# Minibinder replacements against a DUF2470 domain-containing protein

The target was a DUF2470 domain-containing protein from Actinomycetes.

Target sequence: MNPFTPDVVTAIMRHMNGDHADDCRVICQGLGRQPGATAAAMTGMDAAGMEFEATVDGAPVPVRVPFRATLTERRQVRAEAAWMYRESCALLGVTPRPDAS

Starting minibinder sequence: MSRKEELLREIDRLLEEIAELLGANESDPEKARKSIEEFRAFKREQMERARRMSEKNLEKLVKILKAQKGRLKRSRGITSQDMIFRLMWLIDQM

In silico complex, binder last:
Amino acid sequence: MNPFTPDVVTAIMRHMNGDHADDCRVICQGLGRQPGATAAAMTGMDAAGMEFEATVDGAPVPVRVPFRATLTERRQVRAEAAWMYRESCALLGVTPRPDAS
Amino acid sequence: MSRKEELLREIDRLLEEIAELLGANESDPEKARKSIEEFRAFKREQMERARRMSEKNLEKLVKILKAQKGRLKRSRGITSQDMIFRLMWLIDQM
């Protein structure tokens, strides 16, 4: 069973897509292996990974980025999302935003 | 009372006010109770963590909570889960 209830997943998606929309794009470009993505939105998650819809050449492309471990708590999702962003920045050779921990 | 104790009391008050605002934003009484309960569980965790924080970080936390309380007063549709996850981000970045 997914340890994250639908209302928790919805809140995570709203936060990622609101405050961290650029992070979603960078994650899809880096760890998501879609370097041509011009935009992305988080579309779901479970204990093992986060799912996105990237825009590549004007078309929707589903992207899944696995977590480094099975996650059971919201704070772990926050920390993992921050890591996915920073690791994707490193893969792309770009400087992460200053408060990306 | 020490400065740290003053800051901890202020943090407790601000978190409680946020819980009450989250409940007041729900028209359904059962959803209101659940929102308050969910946020109070988060508050208990945060108070335990806050007791271990420096005064400098407690002052940052007060500022964060005041800003989020203000945002909550100005906005509709912010759920308890929205506020919890946003606060986790803001607090962990201090």

All structures and binding changes described here were predicted by computation, and none was observed experimentally.

## Mutant 1: D82E, M88D, Q93A

The D82E, M88D, Q93A variant was predicted to lose much of the affinity of the starting design, which served as the first reference. Binder D82 had formed a salt bridge with target R14, M88 had lain against target R74 and R75, and Q93 had hydrogen-bonded to the backbone of target D99. The mutant could not be placed reliably on the target, and the three replacements could not be judged separately.

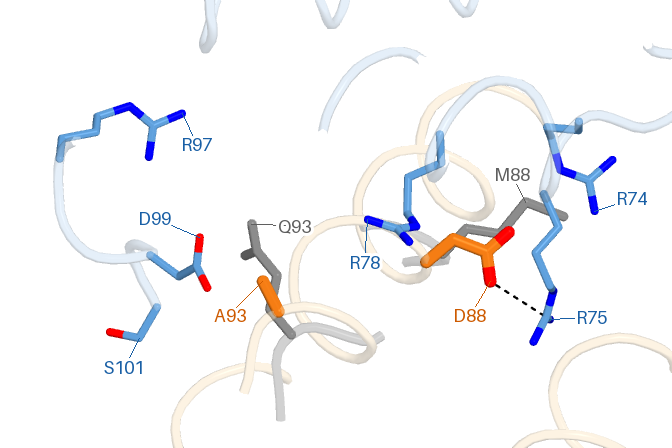
M88D and Q93A near target R74, R75, R78 and D99, with old side chains in gray, new ones in orange and target residues in blue. Here and below, any dashes link polar atoms that lie close in one sampled model; the text follows the consensus of the predictions, so the two can differ.

## Mutant 2: F85W

The predicted change in binding for F85W was a large decrease. In the binder's fourth helix, F85 had nestled among target I12, H15, R74 and R78. With tryptophan there, no dependable binding geometry emerged. The larger double ring may not have fitted the space that phenylalanine filled.

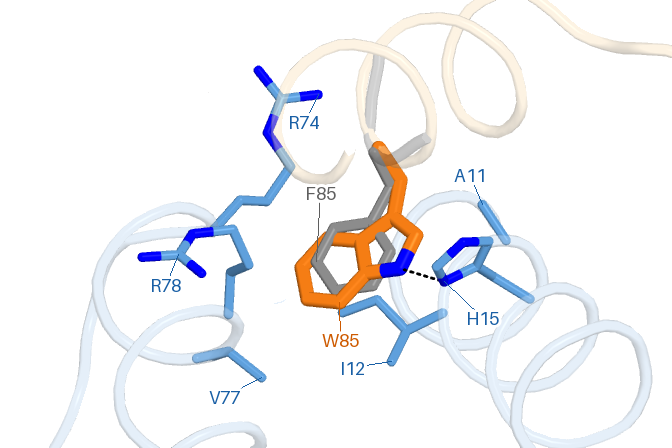
F85W with target I12, H15, R74 and R78.

## Mutant 3: M88D

Swapped into the reference, M88D severely impaired modelled binding and left the position of the binder uncertain. An acid might seem a natural partner for target R74 and R75, but arginine also offers a long hydrocarbon stem, which methionine could cover and the short aspartate probably could not. This replacement alone could have accounted for the loss in mutant 1.

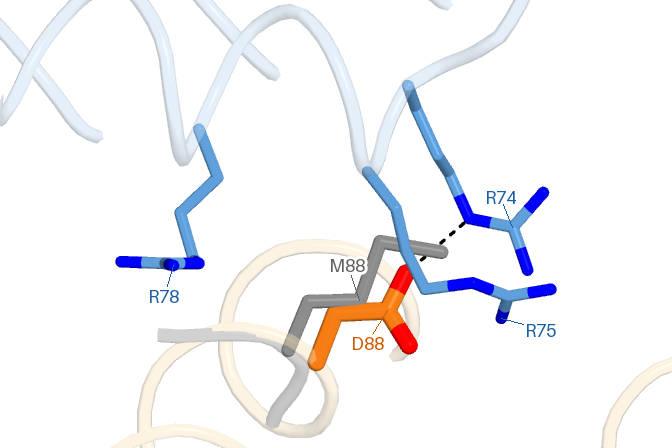
M88D beside target R74, R75 and R78.

## Mutant 4: F85Y

F85Y, when placed in the reference, shifted predicted binding very unfavorably. Tyrosine added only a hydroxyl to the ring that had sat against target I12 and H15, yet the complex had no well-defined arrangement. The site presumably lacked either room or a hydrogen-bonding partner for that group.

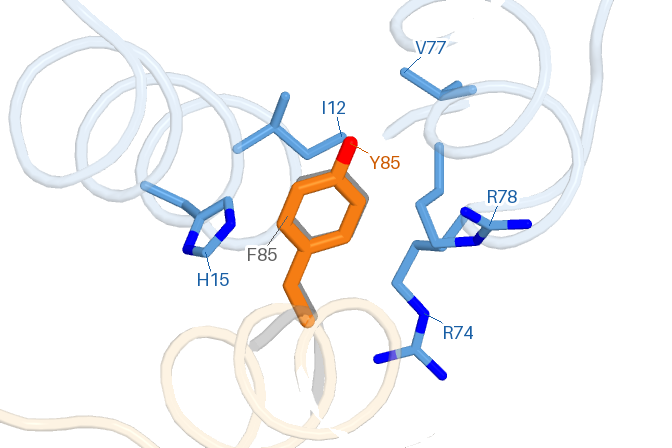
F85Y among target I12, H15, R74, V77 and R78.

## Mutant 5: F85T

For the binder carrying F85T, computed association was strongly disfavored relative to the reference. Threonine touched target A11, I12, H15 and R74 and hydrogen-bonded to R74, but did not reach R78. Binder W89 also lost target A81, and Q46 lost its hydrogen bond to target R75. New polar contacts apparently could not make up for the ring's broad nonpolar surface.

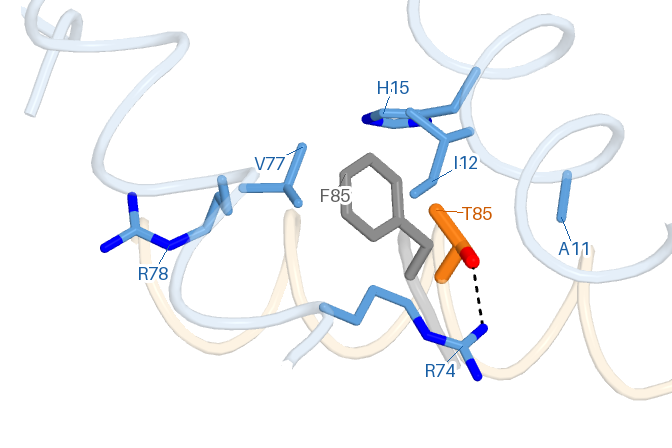
F85T with target A11, I12, H15, R74 and R78.

## Mutant 6: R49W, Q81E, M88D

R49W, Q81E and M88D, applied together, yielded a far looser binder in the prediction, with no trustworthy placement. R49W removed a positive charge from near target R75. Q81E put an acid where glutamine had touched target D7 and V8 and hydrogen-bonded to R74, risking repulsion from D7. Since M88D had caused a large loss by itself, little could be learned about the other two.

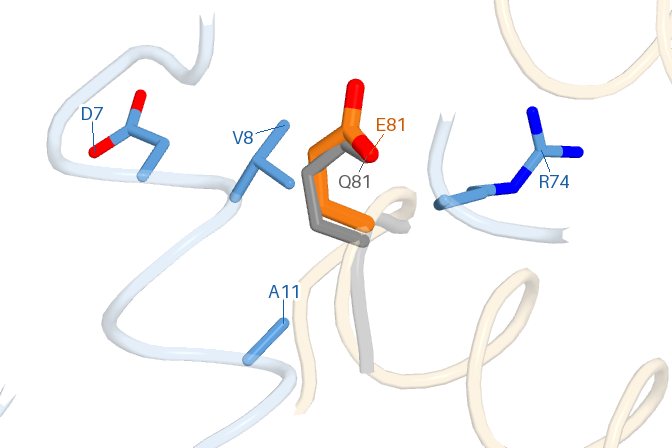
Q81E near target D7, V8, A11 and R74.

## Mutant 7: F42Y, F85L, R86V

The F42Y, F85L, R86V variant lost a great deal of predicted affinity. The binder moved to a different pose, with L85 against target R33 and P66, V86 against target P66 and R68, and Y42 making no lasting contact. Giving up both the F85 ring and the salt bridge from R86 to target D19 may have left the original site too weakly held.

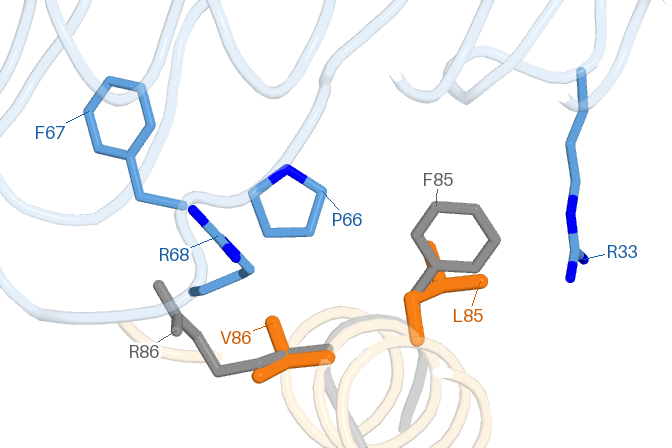
F85L and R86V near target R33, P66 and R68, with the old binder laid onto the mutant's pose.

## Mutant 8: W89L

For W89L, the computed binding change was a steep decrease. One helical turn from F85, binder W89 had spread across target H15, M16, H20, R78 and A81. The leucine mutant did not settle convincingly on the target. Leucine was nonpolar too, so the size and flat face of tryptophan were probably what mattered.

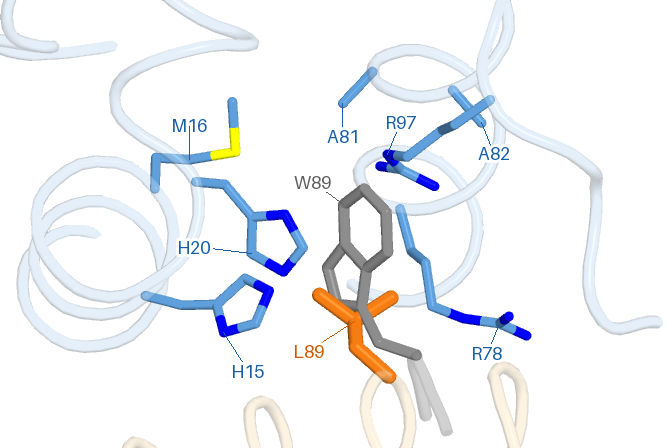
W89L with target H15, M16, H20, R78 and A81.

## Mutant 9: F85E, W89F, D92N

Introduced into the reference, F85E, W89F and D92N greatly impaired predicted binding, and the docking was unreliable. Together they put a charge into the largely nonpolar F85 site, shrank the ring at 89 and neutralized the aspartate that had paired with target R75 and R78. Any of these could have contributed.

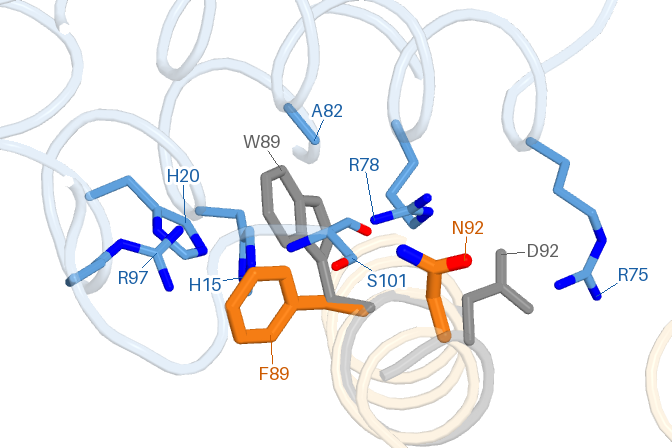
W89F and D92N near target H15, H20, R75 and R78, with the mutant laid onto the earlier design's pose.

## Mutant 10: R49L, Q81N, R86K

R49L, Q81N and R86K, when placed in the reference, shifted modelled binding favorably. Leucine removed the positive charge near target R75 and only grazed that residue. The shorter N81 kept the contact with target V8 and the hydrogen bond to R74, while no longer touching D7. K86 preserved the salt bridge to target D19 but did not pack against H15 in this model.

Elsewhere, binder E38 no longer lay close to the similarly charged target D7, and Q46 lost its hydrogen bond to target R75. Relief of charge repulsion was a plausible explanation, though no single replacement could be credited. All three were carried forward as the new reference.

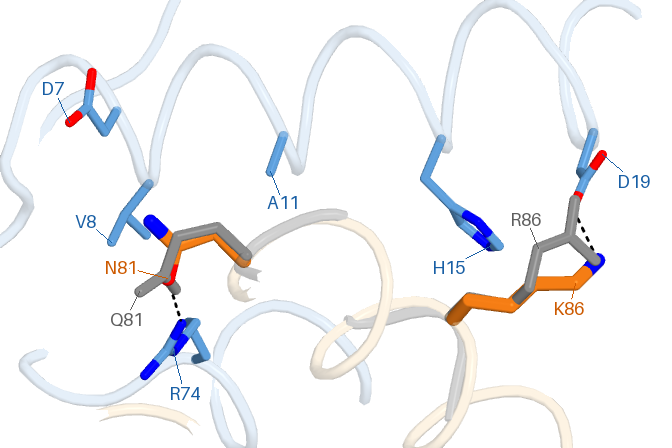
Q81N and R86K with target D7, V8, H15, D19 and R74.

## Mutant 11: G77V

For the binder carrying G77V, predicted association was about on par with the reference. The glycine, in a binder loop, had only brushed target R14, and valine made no persistent contact. The position seemed peripheral to the interface, and the replacement was not kept.

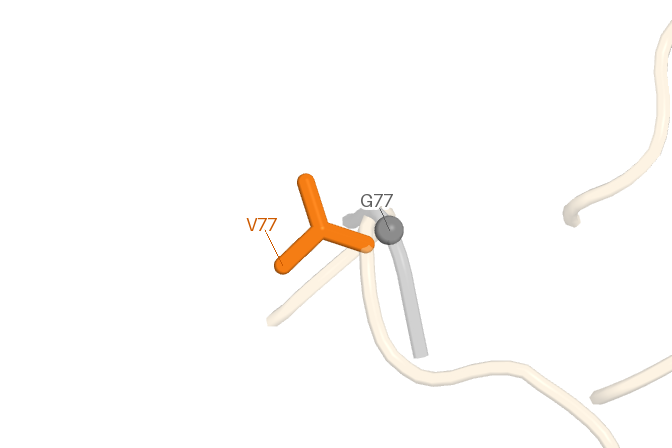
G77V, with no target residue close enough to be drawn.

## Mutant 12: D82F

D82F, applied to the reference, yielded a much looser binder in the model. Phenylalanine lay against target R14 and H15, while binder F85 gained contact with target V77 and K86 with target H15. The salt bridge to R14 was gone, however, and the added packing appeared to be a poor substitute for it.

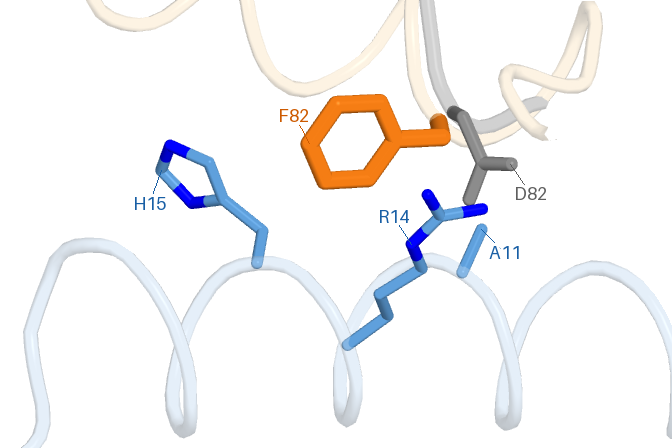
D82F beside target A11, R14 and H15.

## Mutant 13: Q93N

The Q93N variant gained predicted affinity. Near the binder's C-terminus, glutamine had rested on target D99 and hydrogen-bonded to its backbone. Asparagine stayed against D99, also touched target S101 and moved the hydrogen bond to the S101 backbone. The shorter amide may have suited the geometry of this terminal loop better. Q93N was carried forward, and this mutant became the reference.

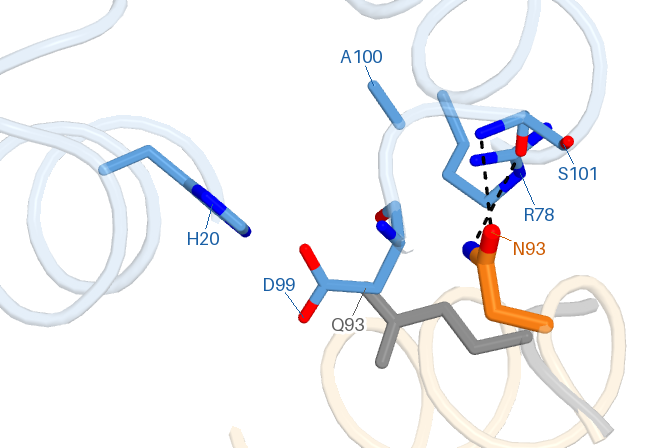
Q93N with target D99, A100 and S101.

## Mutant 14: K86P

The modelled change in binding for K86P was a large decrease. In the updated reference, binder K86 both touched target H15 and paired with D19, and proline kept only the H15 contact. Besides removing the charge, proline lacks a backbone NH and may have strained the helix right beside binder F85, which picked up a contact with target V77.

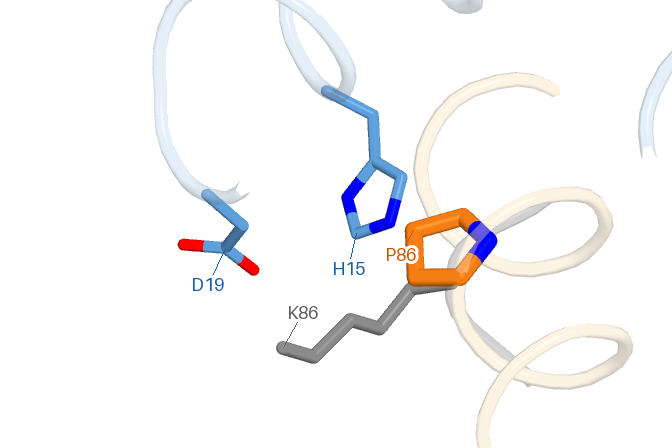
K86P next to target H15 and D19.

## Mutant 15: E45A, Q46K, I84P

Swapped into the reference, E45A, Q46K and I84P badly impaired computed binding, leaving no credible placement. In the binder's second helix, E45 had made no stable contact and Q46 had skimmed target R75, where a lysine might be repelled. I84 had packed against target R74, and proline there could have distorted the main binding helix. Their separate effects remained unknown.

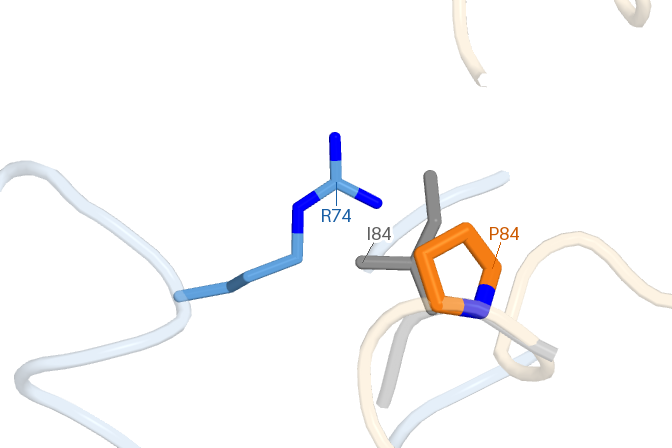
I84P near target R74, with the mutant laid onto the earlier design's pose.

## Mutant 16: F85L, K86Y, D92S

F85L, K86Y and D92S, when placed in the reference, shifted predicted binding sharply for the worse. They removed the ring at 85 along with the charges that had paired binder K86 with target D19 and binder D92 with target R78. No clear pose was found, and the loss could not be assigned to one position.

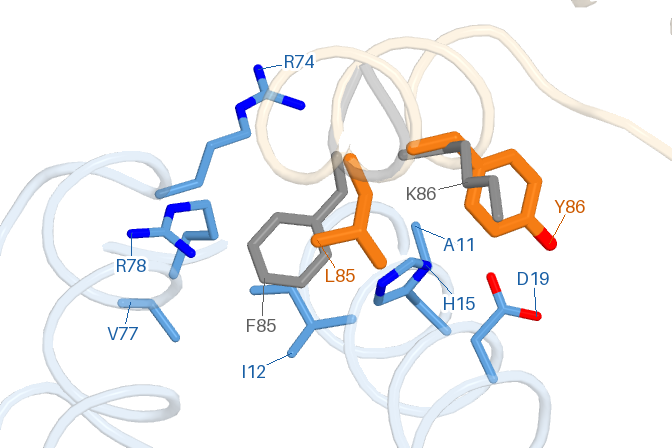
F85L and K86Y near target I12, H15, D19, R74 and R78, with the mutant laid onto the earlier design's pose.

## Mutant 17: M88Q

For the binder carrying M88Q, modelled association was heavily disfavored relative to the reference. Methionine had by now spanned target R74, R75 and R78, whereas glutamine touched only R75. Binder W89 also lost target A82, and N93 lost its packing on target S101. Glutamine is about as long as methionine, so this result, taken with M88D, pointed to a need for nonpolar character.

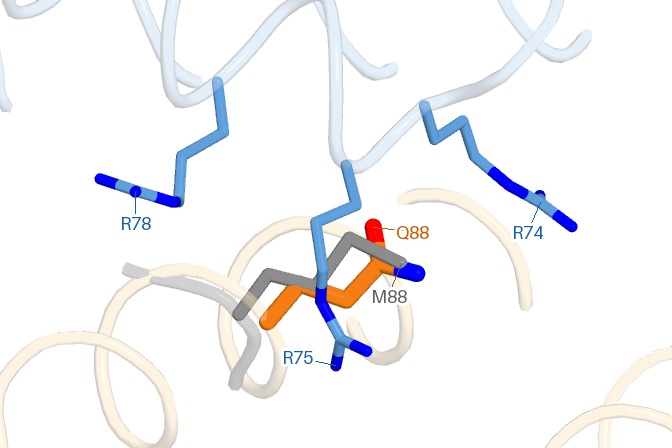
M88Q with target R74, R75 and R78.

## Mutant 18: F42L, E45K, I84M

F42L, E45K and I84M, applied to the reference, yielded a far looser predicted binder. Neither L42 nor K45 held a contact with the target, and M84 only glanced target R74, where isoleucine had packed. Binder W89 exchanged target A82 for M16 and a hydrogen bond to H20, and binder D82 gained target A11. Poorer packing on R74 or added positive charge may have contributed, but the contacts did not explain so large a loss.

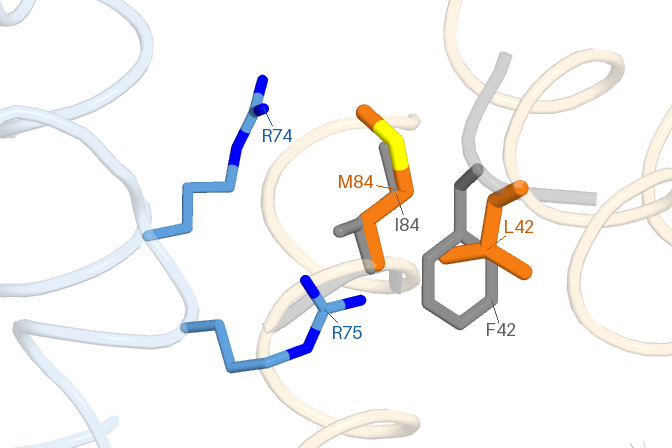
I84M and F42L near target R74 and R75.

## Mutant 19: D82E

The D82E variant lost predicted affinity, though less than D82F had. Glutamate retained the salt bridge to target R14 and added packing on A11 and R14. Binder F85, however, gained target V77 and lost R74. The longer acid may have nudged the helix and its ring out of their preferred position, and the replacement was not kept.

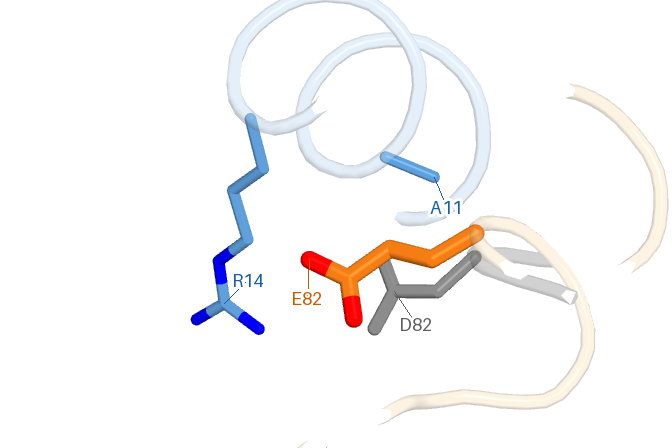
D82E beside target A11 and R14.

## The final design

The best design was mutant 13, which carried R49L, Q81N, R86K and Q93N. It was predicted to bind far better than the starting design, with a confidently modelled interface.

Final sequence: MSRKEELLREIDRLLEEIAELLGANESDPEKARKSIEEFRAFKREQMELARRMSEKNLEKLVKILKAQKGRLKRSRGITSNDMIFKLMWLIDNM

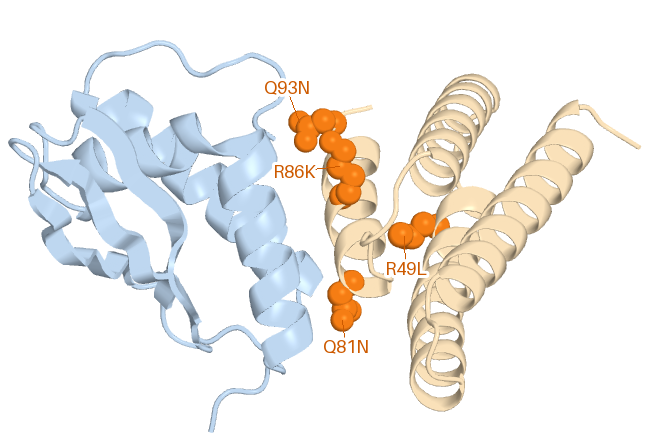
The whole final complex, with the target in pale blue, the binder in pale orange and the side chains that differ from the start as orange spheres.

## What the predictions favored for this target

The binder's fourth helix carried the interface, and the predictions favored a largely nonpolar center. Position 85 called for phenylalanine against target I12, H15, R74 and R78, since larger, hydroxylated and smaller side chains all fared much worse. Position 89 favored tryptophan, which lay over target H15, H20, R78 and A82 and hydrogen-bonded to H15. Position 88 favored methionine across target R74, R75 and R78. I84 also covered target R74, though it was never replaced alone.

Around that center, the predictions favored complementary charges: aspartate at 82 for target R14, a basic residue at 86 for target D19, and aspartate at 92 for target R78, the last tested only in combinations. Short amides suited the ends, with N93 at the backbone of target S101 and N81 at target V8 and R74. N81 and K86 were supported only jointly with L49, which removed a positive charge near target R75.

The predictions argued against polar side chains at 85 or 88, proline within the binding helix, and trading a salt bridge for extra bulk. Although this target surface was rich in arginine, it seemed to want nonpolar cover for those side chains as well as well-placed acids.